Student: The target is an antibiotic biosynthesis monooxygenase from the PVC group: MICVIATIEVAAGRRDELLALFRNLVPKVRAEDGCIEYAPLIDAPGGLAAQAPPNENSLVILEKWESLDALKAHLKTIHMAEYFEQAEQLRLSMELRILRPALE

The starting binder is a nanobody: QVQLQESGGGLVQPGGSLRLSCAASGSDFEFLIMGWYRQTPGNQRELVATINSEGRTKYADSLKGRFTISRENAENTVYLQMNSLKPEDTAIYYCKYLVLGGLFLWKFYWGQGTQVTVSS

Co-folded model of the target and the binder:
């Protein structure tokens, strides 16, 4: 099982446009073989001092895949290619963390 | 790194035809979406057509039926057949590739552009 955290820096004021693309994309990703979880997330008002300042131009994708091969196959899908084409002007940068359980 | 080489532009009379091509060079890449855009002075680049790796095409509504996009996967080449050309089709035509690299990083590449001029 592989966890993925993708943090996307979004063009100022354009996060709702990017979220609209994810509304169409998410069901297709969740239907892929080996997809356990795929969830776009934004900051919630937590009220805790340890919380990093909210960023309205940030989007986090929380993902879980059965294997690294499932993740690689996901990145090769046509719906991901179409998403990347549609999102080109909306995404300024992306950081990807690929993680595994540390305690089992 | 991917390099894109466009060809086939030029001067043509109204009603004529041109075939644009764009060849990609490089290694360790998958070419998943190939396309053509065009630009007139003072305007943004506008979509002409795209074709994905399964051969599914998308066209700008105003160009349906006159232009045909195709691809040759063995040579990483995209084509645009332009028929029944009109003076309004005069523009710089750019190819664009969406490429998945060997590190699973998606990148966009643009060609240099090729001028198409329809004289009338």
């Amino acid at each position: 099982m592989i966890c993925v955290i993708a943090t996307i820096e979004v063009a100022a004021g354009r996060r709702d446009e990017l979220l609209a693309l994810f509304r169409n994309l998410v069901p297709k990703v969740r239907a892929e073989d080996g997809c356990i979880e795929y969830a776009p997330l934004i900051d919630a008002p937590g009220g805790l001092a340890a919380q990093a300042p909210p960023n309205e131009n940030s989007l986090v994708i929380l993902e879980k895949w059965e294997s690294l091969d499932a993740l690689k196959a996901h990145l090769k899908t046509i719906h991901m290619a179409e998403y990347f084409e549609q999102a080109e002007q909306l995404r300024l940068s992306m950081e990807l963390r690929i993680l595994r359980p540390a305690l089992e | 790194q991917v390099q894109l080489q466009e060809s086939g532009g030029g001067l043509v009379q109204p009603g004529g035809s041109l075939r644009l091509s764009c060849a990609a060079s490089g290694s360790d890449f998958e070419f998943l979406i190939m396309g053509w855009y065009r630009q007139t002075p003072g305007n943004q680049r506008e979509l002409v057509a795209t074709i994905n790796s399964e051969g599914r095409t998308k066209y700008a509504d105003s160009l349906k039926g006159r232009f045909t996009i195709s691809r040759e996967n063995a040579e990483n080449t995209v084509y645009l057949q332009m028929n029944s050309l009109k003076p309004e089709d005069t523009a710089i035509y750019y190819c664009k590739y969406l490429v998945l690299g060997g590190l699973f990083l998606w990148k966009f590449y643009w060609g240099q552009g090729t001028q198409v001029t329809v004289s009338s």

Numbering each chain sequentially, not by an antibody scheme, how does it sit?

Tutor: It covers a mostly helical stretch of the target, from Lys72 to Glu88. CDR1 rests on target Ala81, Glu82 and Glu85, and CDR2 on Ile78. CDR3 spans the site, with binder Lys96 forming a salt bridge to target Glu88. All structures and outcomes here are computed, not measured.

Student: The first mutant changes the binder's serine 53 to leucine, leucine 98 to glutamate and phenylalanine 104 to leucine. Ser53 grazes target Ile78, Leu98 touches Ala81, and Phe104 lies against Lys72, Leu75 and Lys76. True or false: it would outperform the starting design.

Tutor: False, it is predicted to do far worse, with no reliable pose. Glu98 may be repelled by the target's nearby glutamates, though no edit is isolated.

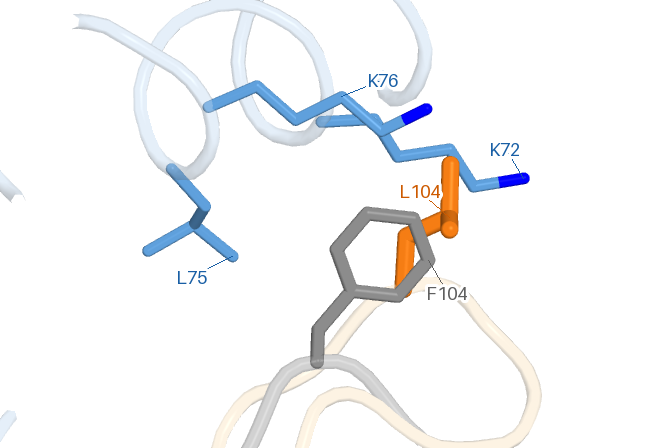
Phenylalanine 104 to leucine beside target Lys72, Leu75 and Lys76, with the old side chain gray, the new orange and the target blue. Throughout, dashed lines are the polar contacts of just the one model drawn; the text counts only contacts that most of the models share.

Student: Next come glutamate 54 to isoleucine, tryptophan 106 to isoleucine and phenylalanine 108 to asparagine. Glu54 touches target Ile78. Trp106 hydrogen-bonds to the target's Leu75 backbone and covers Ala81 and Phe84, while Phe108 meets Phe84, Glu85 and Glu88. If I can only afford improvements, does this qualify?

Tutor: It doesn't; predicted binding goes down and the pose is uncertain. Losing two aromatic side chains probably leaves target Phe84 poorly covered.

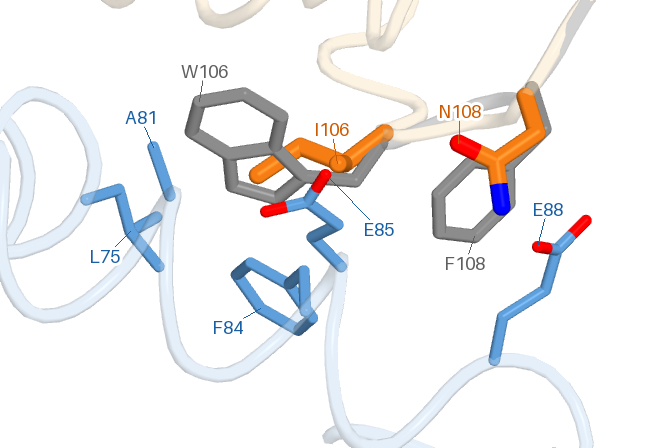
Tryptophan 106 to isoleucine and phenylalanine 108 to asparagine, overlaid on the earlier pose near target Leu75, Phe84 and Glu88.

Student: I'm tempted to drop glutamate 54 to valine with tryptophan 106 to methionine, which gives up the same Glu54 and Trp106 contacts. Would I miss a better binder?

Tutor: No, drop it; modelled binding declines, again without a dependable pose. Methionine cannot replace the ring's hydrogen bond, which may contribute.

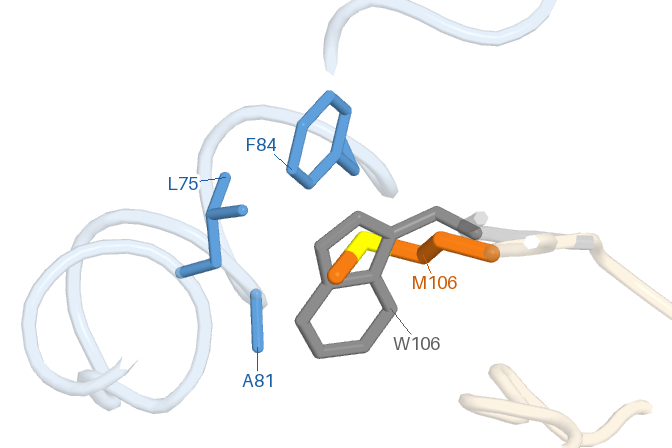
Tryptophan 106 to methionine, overlaid on the earlier pose near target Leu75, Ala81 and Phe84.

Student: Consider leucine 32 to methionine with tryptophan 106 to tyrosine. Both old residues touch target Ala81. Is this mutant tighter or looser than the running best?

Tutor: Much tighter, by prediction, so it becomes the running best. Tyr106 keeps the backbone hydrogen bond and the packing on target Ala81 and Phe84. Met32 reaches Ile78 as well as Ala81, and binder Glu30 gains a salt bridge to target Lys76. Tyrosine, still an aromatic donor but smaller, may fit more easily, though either edit could be responsible.

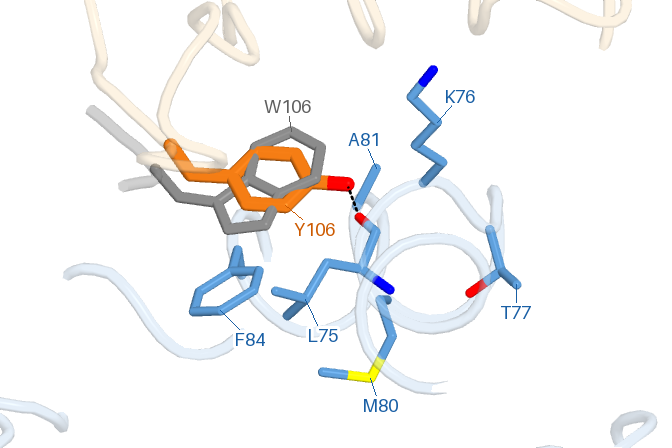
Tryptophan 106 to tyrosine among target Leu75, Ala81 and Phe84.

Student: Characterise glutamate 30 to arginine, phenylalanine 31 to proline and phenylalanine 104 to leucine. Glu30 holds that new salt bridge, Phe31 has no steady contact, and Phe104 touches target Lys72, Leu75 and Lys76.

Tutor: Favourable: predicted binding improves, making this the running best. Arg30 only brushes target Lys76, Pro31 makes no steady contact, and Leu104 keeps all three partners. The contacts don't explain the gain; proline might stiffen CDR1.

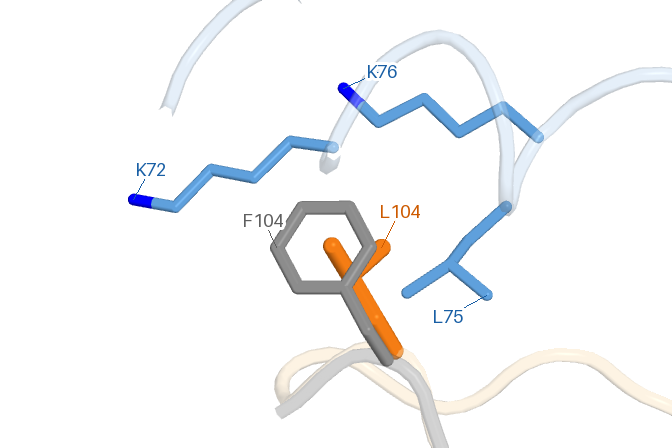
Phenylalanine 104 to leucine against target Lys72, Leu75 and Lys76.

Student: Now isoleucine 33 to tyrosine, asparagine 52 to aspartate and leucine 100 to valine. Ile33 touches target Ala81, Glu82 and Glu85; Asn52 touches Ile78 and hydrogen-bonds to Glu82; Leu100 meets Lys76. Tighter or looser?

Tutor: Far looser in the model, with no trustworthy pose. Aspartate would replace a hydrogen-bond donor with a negative charge beside target Glu82, and tyrosine may crowd the helix.

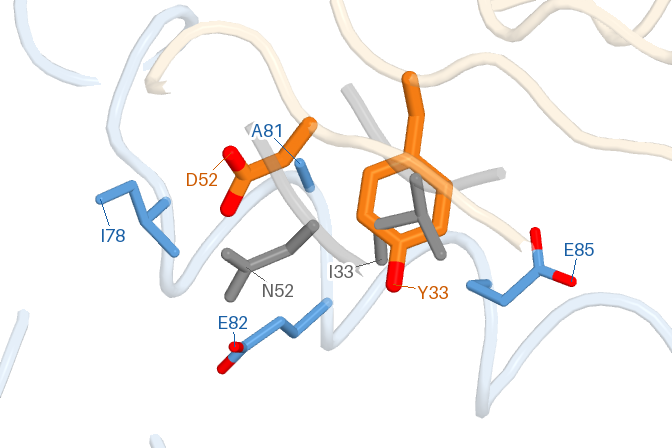
Isoleucine 33 to tyrosine and asparagine 52 to aspartate near target Ile78, Ala81, Glu82 and Glu85.

Student: Take asparagine 52 to tyrosine, leucine 104 to phenylalanine and phenylalanine 108 to aspartate. Asn52 bonds to target Glu82, Leu104 sits by Leu75, and Phe108 now rests on Glu85 and Glu88. True or false: this would beat the running best.

Tutor: False, it is expected to underperform. Phe104 keeps the same partners, but Tyr52 packs without the hydrogen bond and Asp108 sits near target Glu88, probably repelling it. Binder Glu54 also loses target Ile78, and Leu98 loses Phe84.

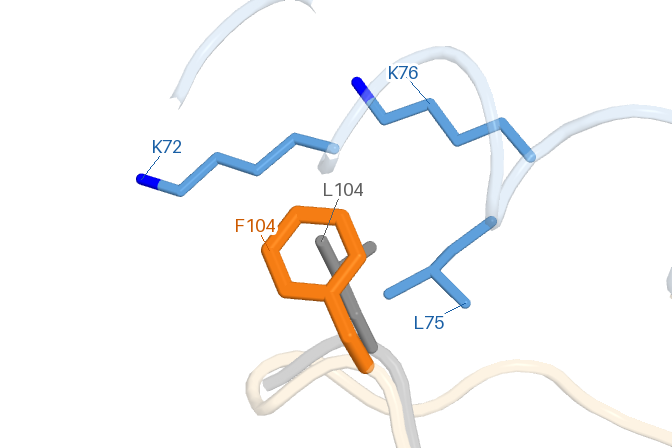
Leucine 104 to phenylalanine beside target Lys72, Leu75 and Lys76.

Student: Does serine 53 to arginine, tyrosine 106 to isoleucine and phenylalanine 108 to asparagine earn a place in my budget? Ser53 skims target Ile78, Tyr106 bonds to Leu75, and Phe108 covers Glu85 and Glu88.

Tutor: It doesn't; computed binding falls sharply. Arg53 still only skims, and Asn108 trades packing for a hydrogen bond to target Glu88. Ile106 retains only Phe84, presumably being too short to reach Leu75 and Ala81.

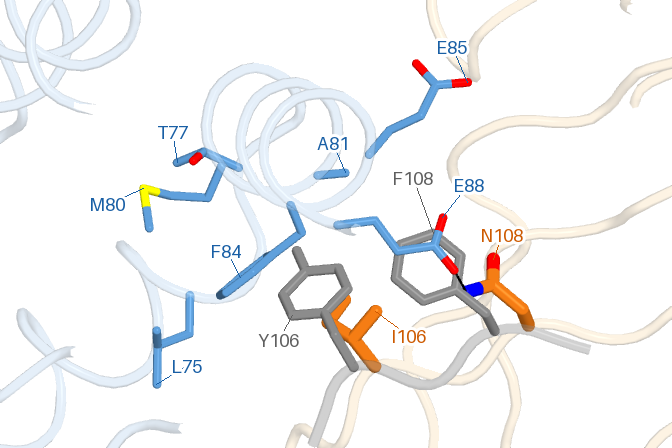
Tyrosine 106 to isoleucine and phenylalanine 108 to asparagine near target Leu75, Phe84 and Glu88.

Student: Would I miss anything by skipping methionine 32 to phenylalanine, lysine 96 to glycine and tyrosine 106 to lysine? Met32 touches target Ala81, Lys96 pairs with Glu88, and Tyr106 spans Leu75, Ala81 and Phe84.

Tutor: No; predicted binding declines steeply and no pose is convincing. Removing a salt bridge while putting charge on a hydrophobic patch is a plausible cause.

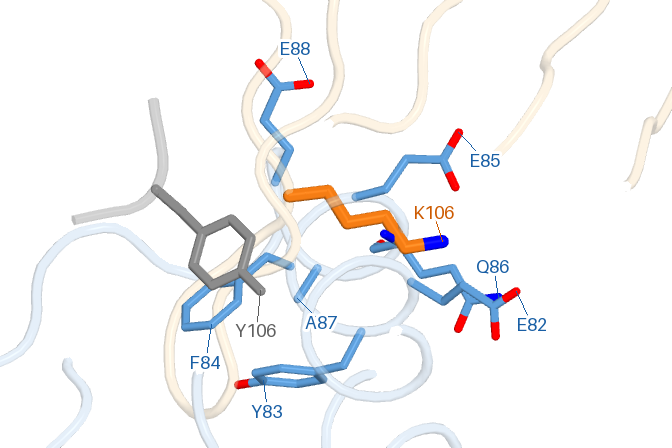
Tyrosine 106 to lysine, overlaid on the earlier pose near target Phe84, Glu85 and Glu88.

Student: How does serine 53 to isoleucine with glycine 101 to threonine compare with the running best? Ser53 grazes target Ile78, and Gly101 has no steady partner.

Tutor: Predicted affinity roughly matches, so the running best stays. Neither new residue adds a contact, suggesting both lie at the margins.

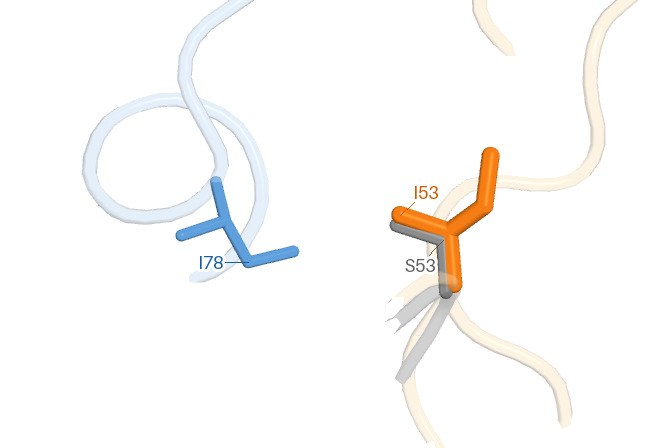
Serine 53 to isoleucine near target Ile78.

Student: Characterise arginine 56 to tyrosine, tyrosine 106 to glutamate and phenylalanine 108 to histidine. Arg56 forms a salt bridge with target Glu82, Tyr106 bonds to Leu75, and Phe108 covers Glu85 and Glu88.

Tutor: Very unfavourable: modelled binding suffers badly. Tyr56 loses contact. Glu106 keeps target Phe84 and pairs with Arg91, but abandons Leu75 and Ala81. His108 hydrogen-bonds to target Glu88, and binder Tyr37 to Glu85, while binder Leu98 and Leu104 lose some packing. The new polar contacts apparently cannot repay the losses.

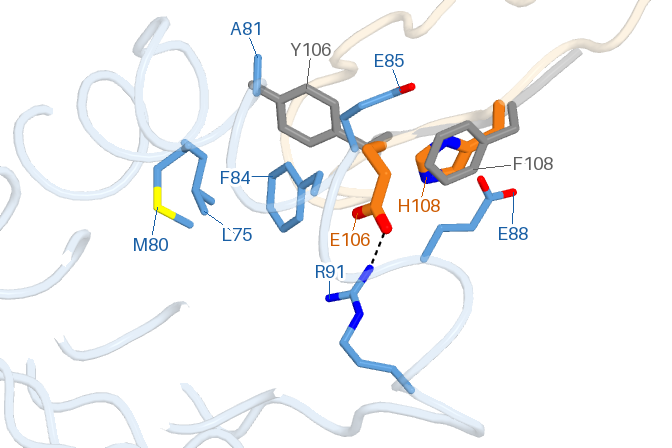
Tyrosine 106 to glutamate and phenylalanine 108 to histidine near target Phe84, Glu88 and Arg91.

Student: Tighter or looser after arginine 30 to lysine, serine 53 to glycine and tyrosine 106 to phenylalanine? Arg30 and Ser53 brush target Lys76 and Ile78, and Tyr106 bonds to the Leu75 backbone.

Tutor: Looser, as predicted. Lys30 loses contact and Gly53 stays marginal. Phe106 packs on target Met80, Ala81 and Phe84 but has no hydroxyl for Leu75. That suggests the hydrogen bond matters, though the other edits cloud the comparison.

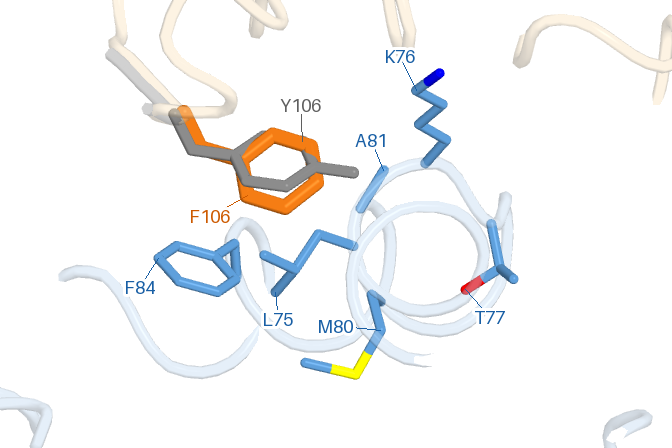
Tyrosine 106 to phenylalanine among target Leu75, Met80, Ala81 and Phe84.

Student: Asn52 bonds to target Glu82, and Leu100 touches Lys76. True or false: asparagine 52 to isoleucine with leucine 100 to phenylalanine would outperform the running best.

Tutor: False, it is predicted to fall far behind. Ile52 keeps target Ile78 but loses the hydrogen bond. Phe100 adds target Leu75, while binder Leu104 loses Lys72 and Leu75, so the ring may displace its neighbour. Gains elsewhere, including binder Leu105 on target Leu75, don't appear to compensate.

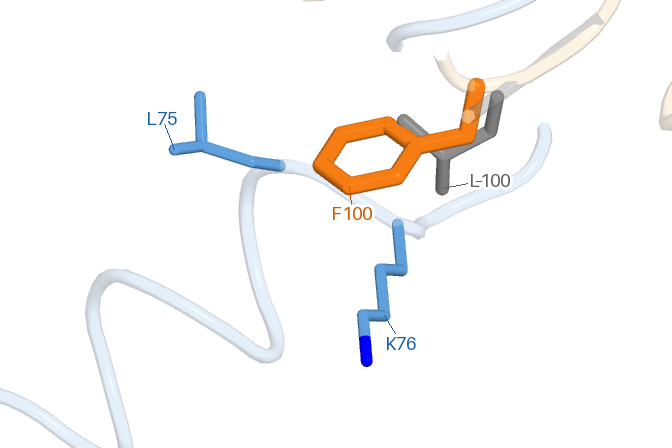
Leucine 100 to phenylalanine beside target Leu75 and Lys76.

Student: Does arginine 30 to tyrosine, leucine 98 to methionine and leucine 104 to methionine qualify as an improvement? Arg30 grazes target Lys76; Leu98 touches Ala81, Phe84 and Glu85; Leu104 touches Lys72, Leu75 and Lys76.

Tutor: It doesn't; predicted binding drops a long way. Tyr30 has no steady contact, yet both methionines keep the leucines' partners. The contacts don't account for so large a loss.

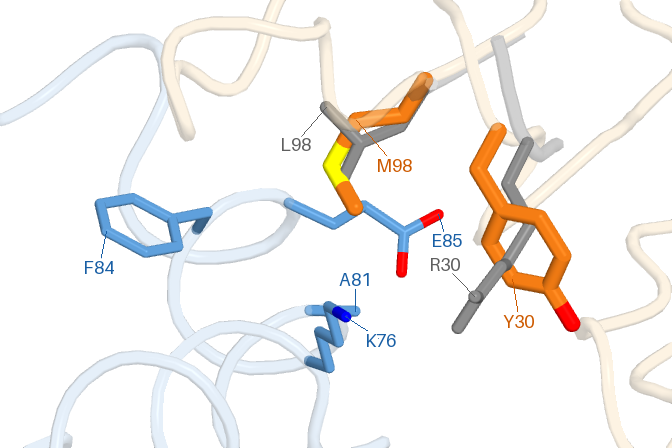
Leucine 98 to methionine and arginine 30 to tyrosine near target Lys76, Ala81, Phe84 and Glu85.

Student: Would dropping serine 53 to isoleucine with arginine 56 to serine cost me a better binder? Ser53 skims target Ile78, and Arg56 pairs with Glu82.

Tutor: No, it is expected to bind about the same, and isn't carried forward. Ile53 remains marginal and Ser56 loses the salt bridge. Since Ile53 also features in the earlier tie, that bridge seems dispensable.

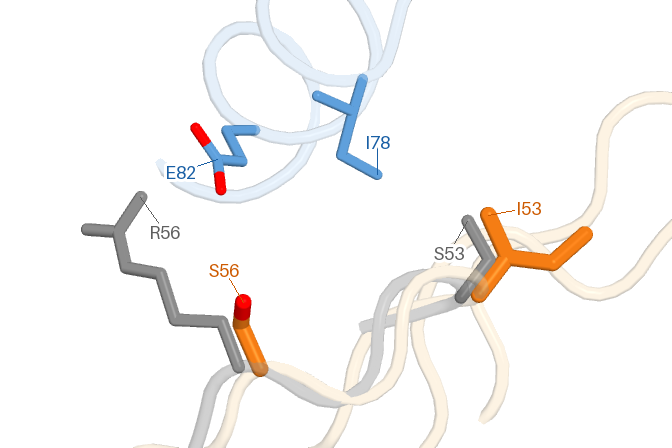
Serine 53 to isoleucine and arginine 56 to serine near target Ile78 and Glu82.

Student: Consider threonine 50 to asparagine, leucine 100 to phenylalanine and leucine 104 to tyrosine. Thr50 grazes target Glu85, and both leucines touch Lys76. Tighter or looser than the running best?

Tutor: Much looser by prediction, with no settled pose. Two larger rings may crowd each other around target Lys76.

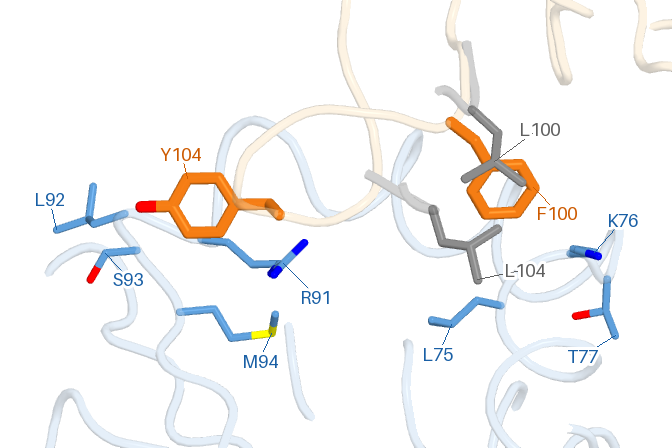
Leucine 104 to tyrosine and leucine 100 to phenylalanine, overlaid on the earlier pose near target Leu75 and Lys76.

Student: Which design is best overall?

Tutor: The fifth mutant, with a confident interface and predicted binding far better than the start. It carries glutamate 30 to arginine, phenylalanine 31 to proline, leucine 32 to methionine, phenylalanine 104 to leucine and tryptophan 106 to tyrosine: QVQLQESGGGLVQPGGSLRLSCAASGSDFRPMIMGWYRQTPGNQRELVATINSEGRTKYADSLKGRFTISRENAENTVYLQMNSLKPEDTAIYYCKYLVLGGLLLYKFYWGQGTQVTVSS

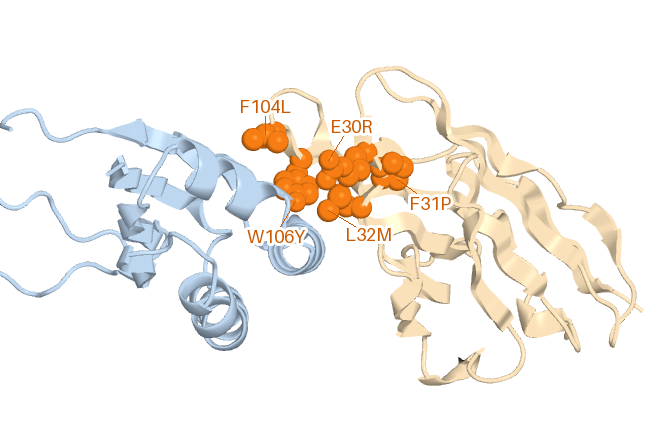
The final complex, with the target pale blue, the binder pale orange and side chains that differ from the start as orange spheres.

Student: What does this target want from a binder?

Tutor: Edits always come in groups, so each preference is an inference. The predictions favor an aromatic hydrogen-bond donor at binder position 106, tyrosine in the best design, reaching the target's Leu75 backbone while covering Ala81 and Phe84. Around it they favor nonpolar packing from binder Met32, Ile33, Leu98 and Phe108, with leucines at 100 and 104 against target Lys76. They also favor keeping binder Asn52 for target Glu82 and Lys96 for Glu88. Binder positions 53, 56 and 101 look more forgiving. They argue against acidic side chains at 52, 98 or 108 near the target's glutamates, a ring at 100, and anything aliphatic or charged at 106.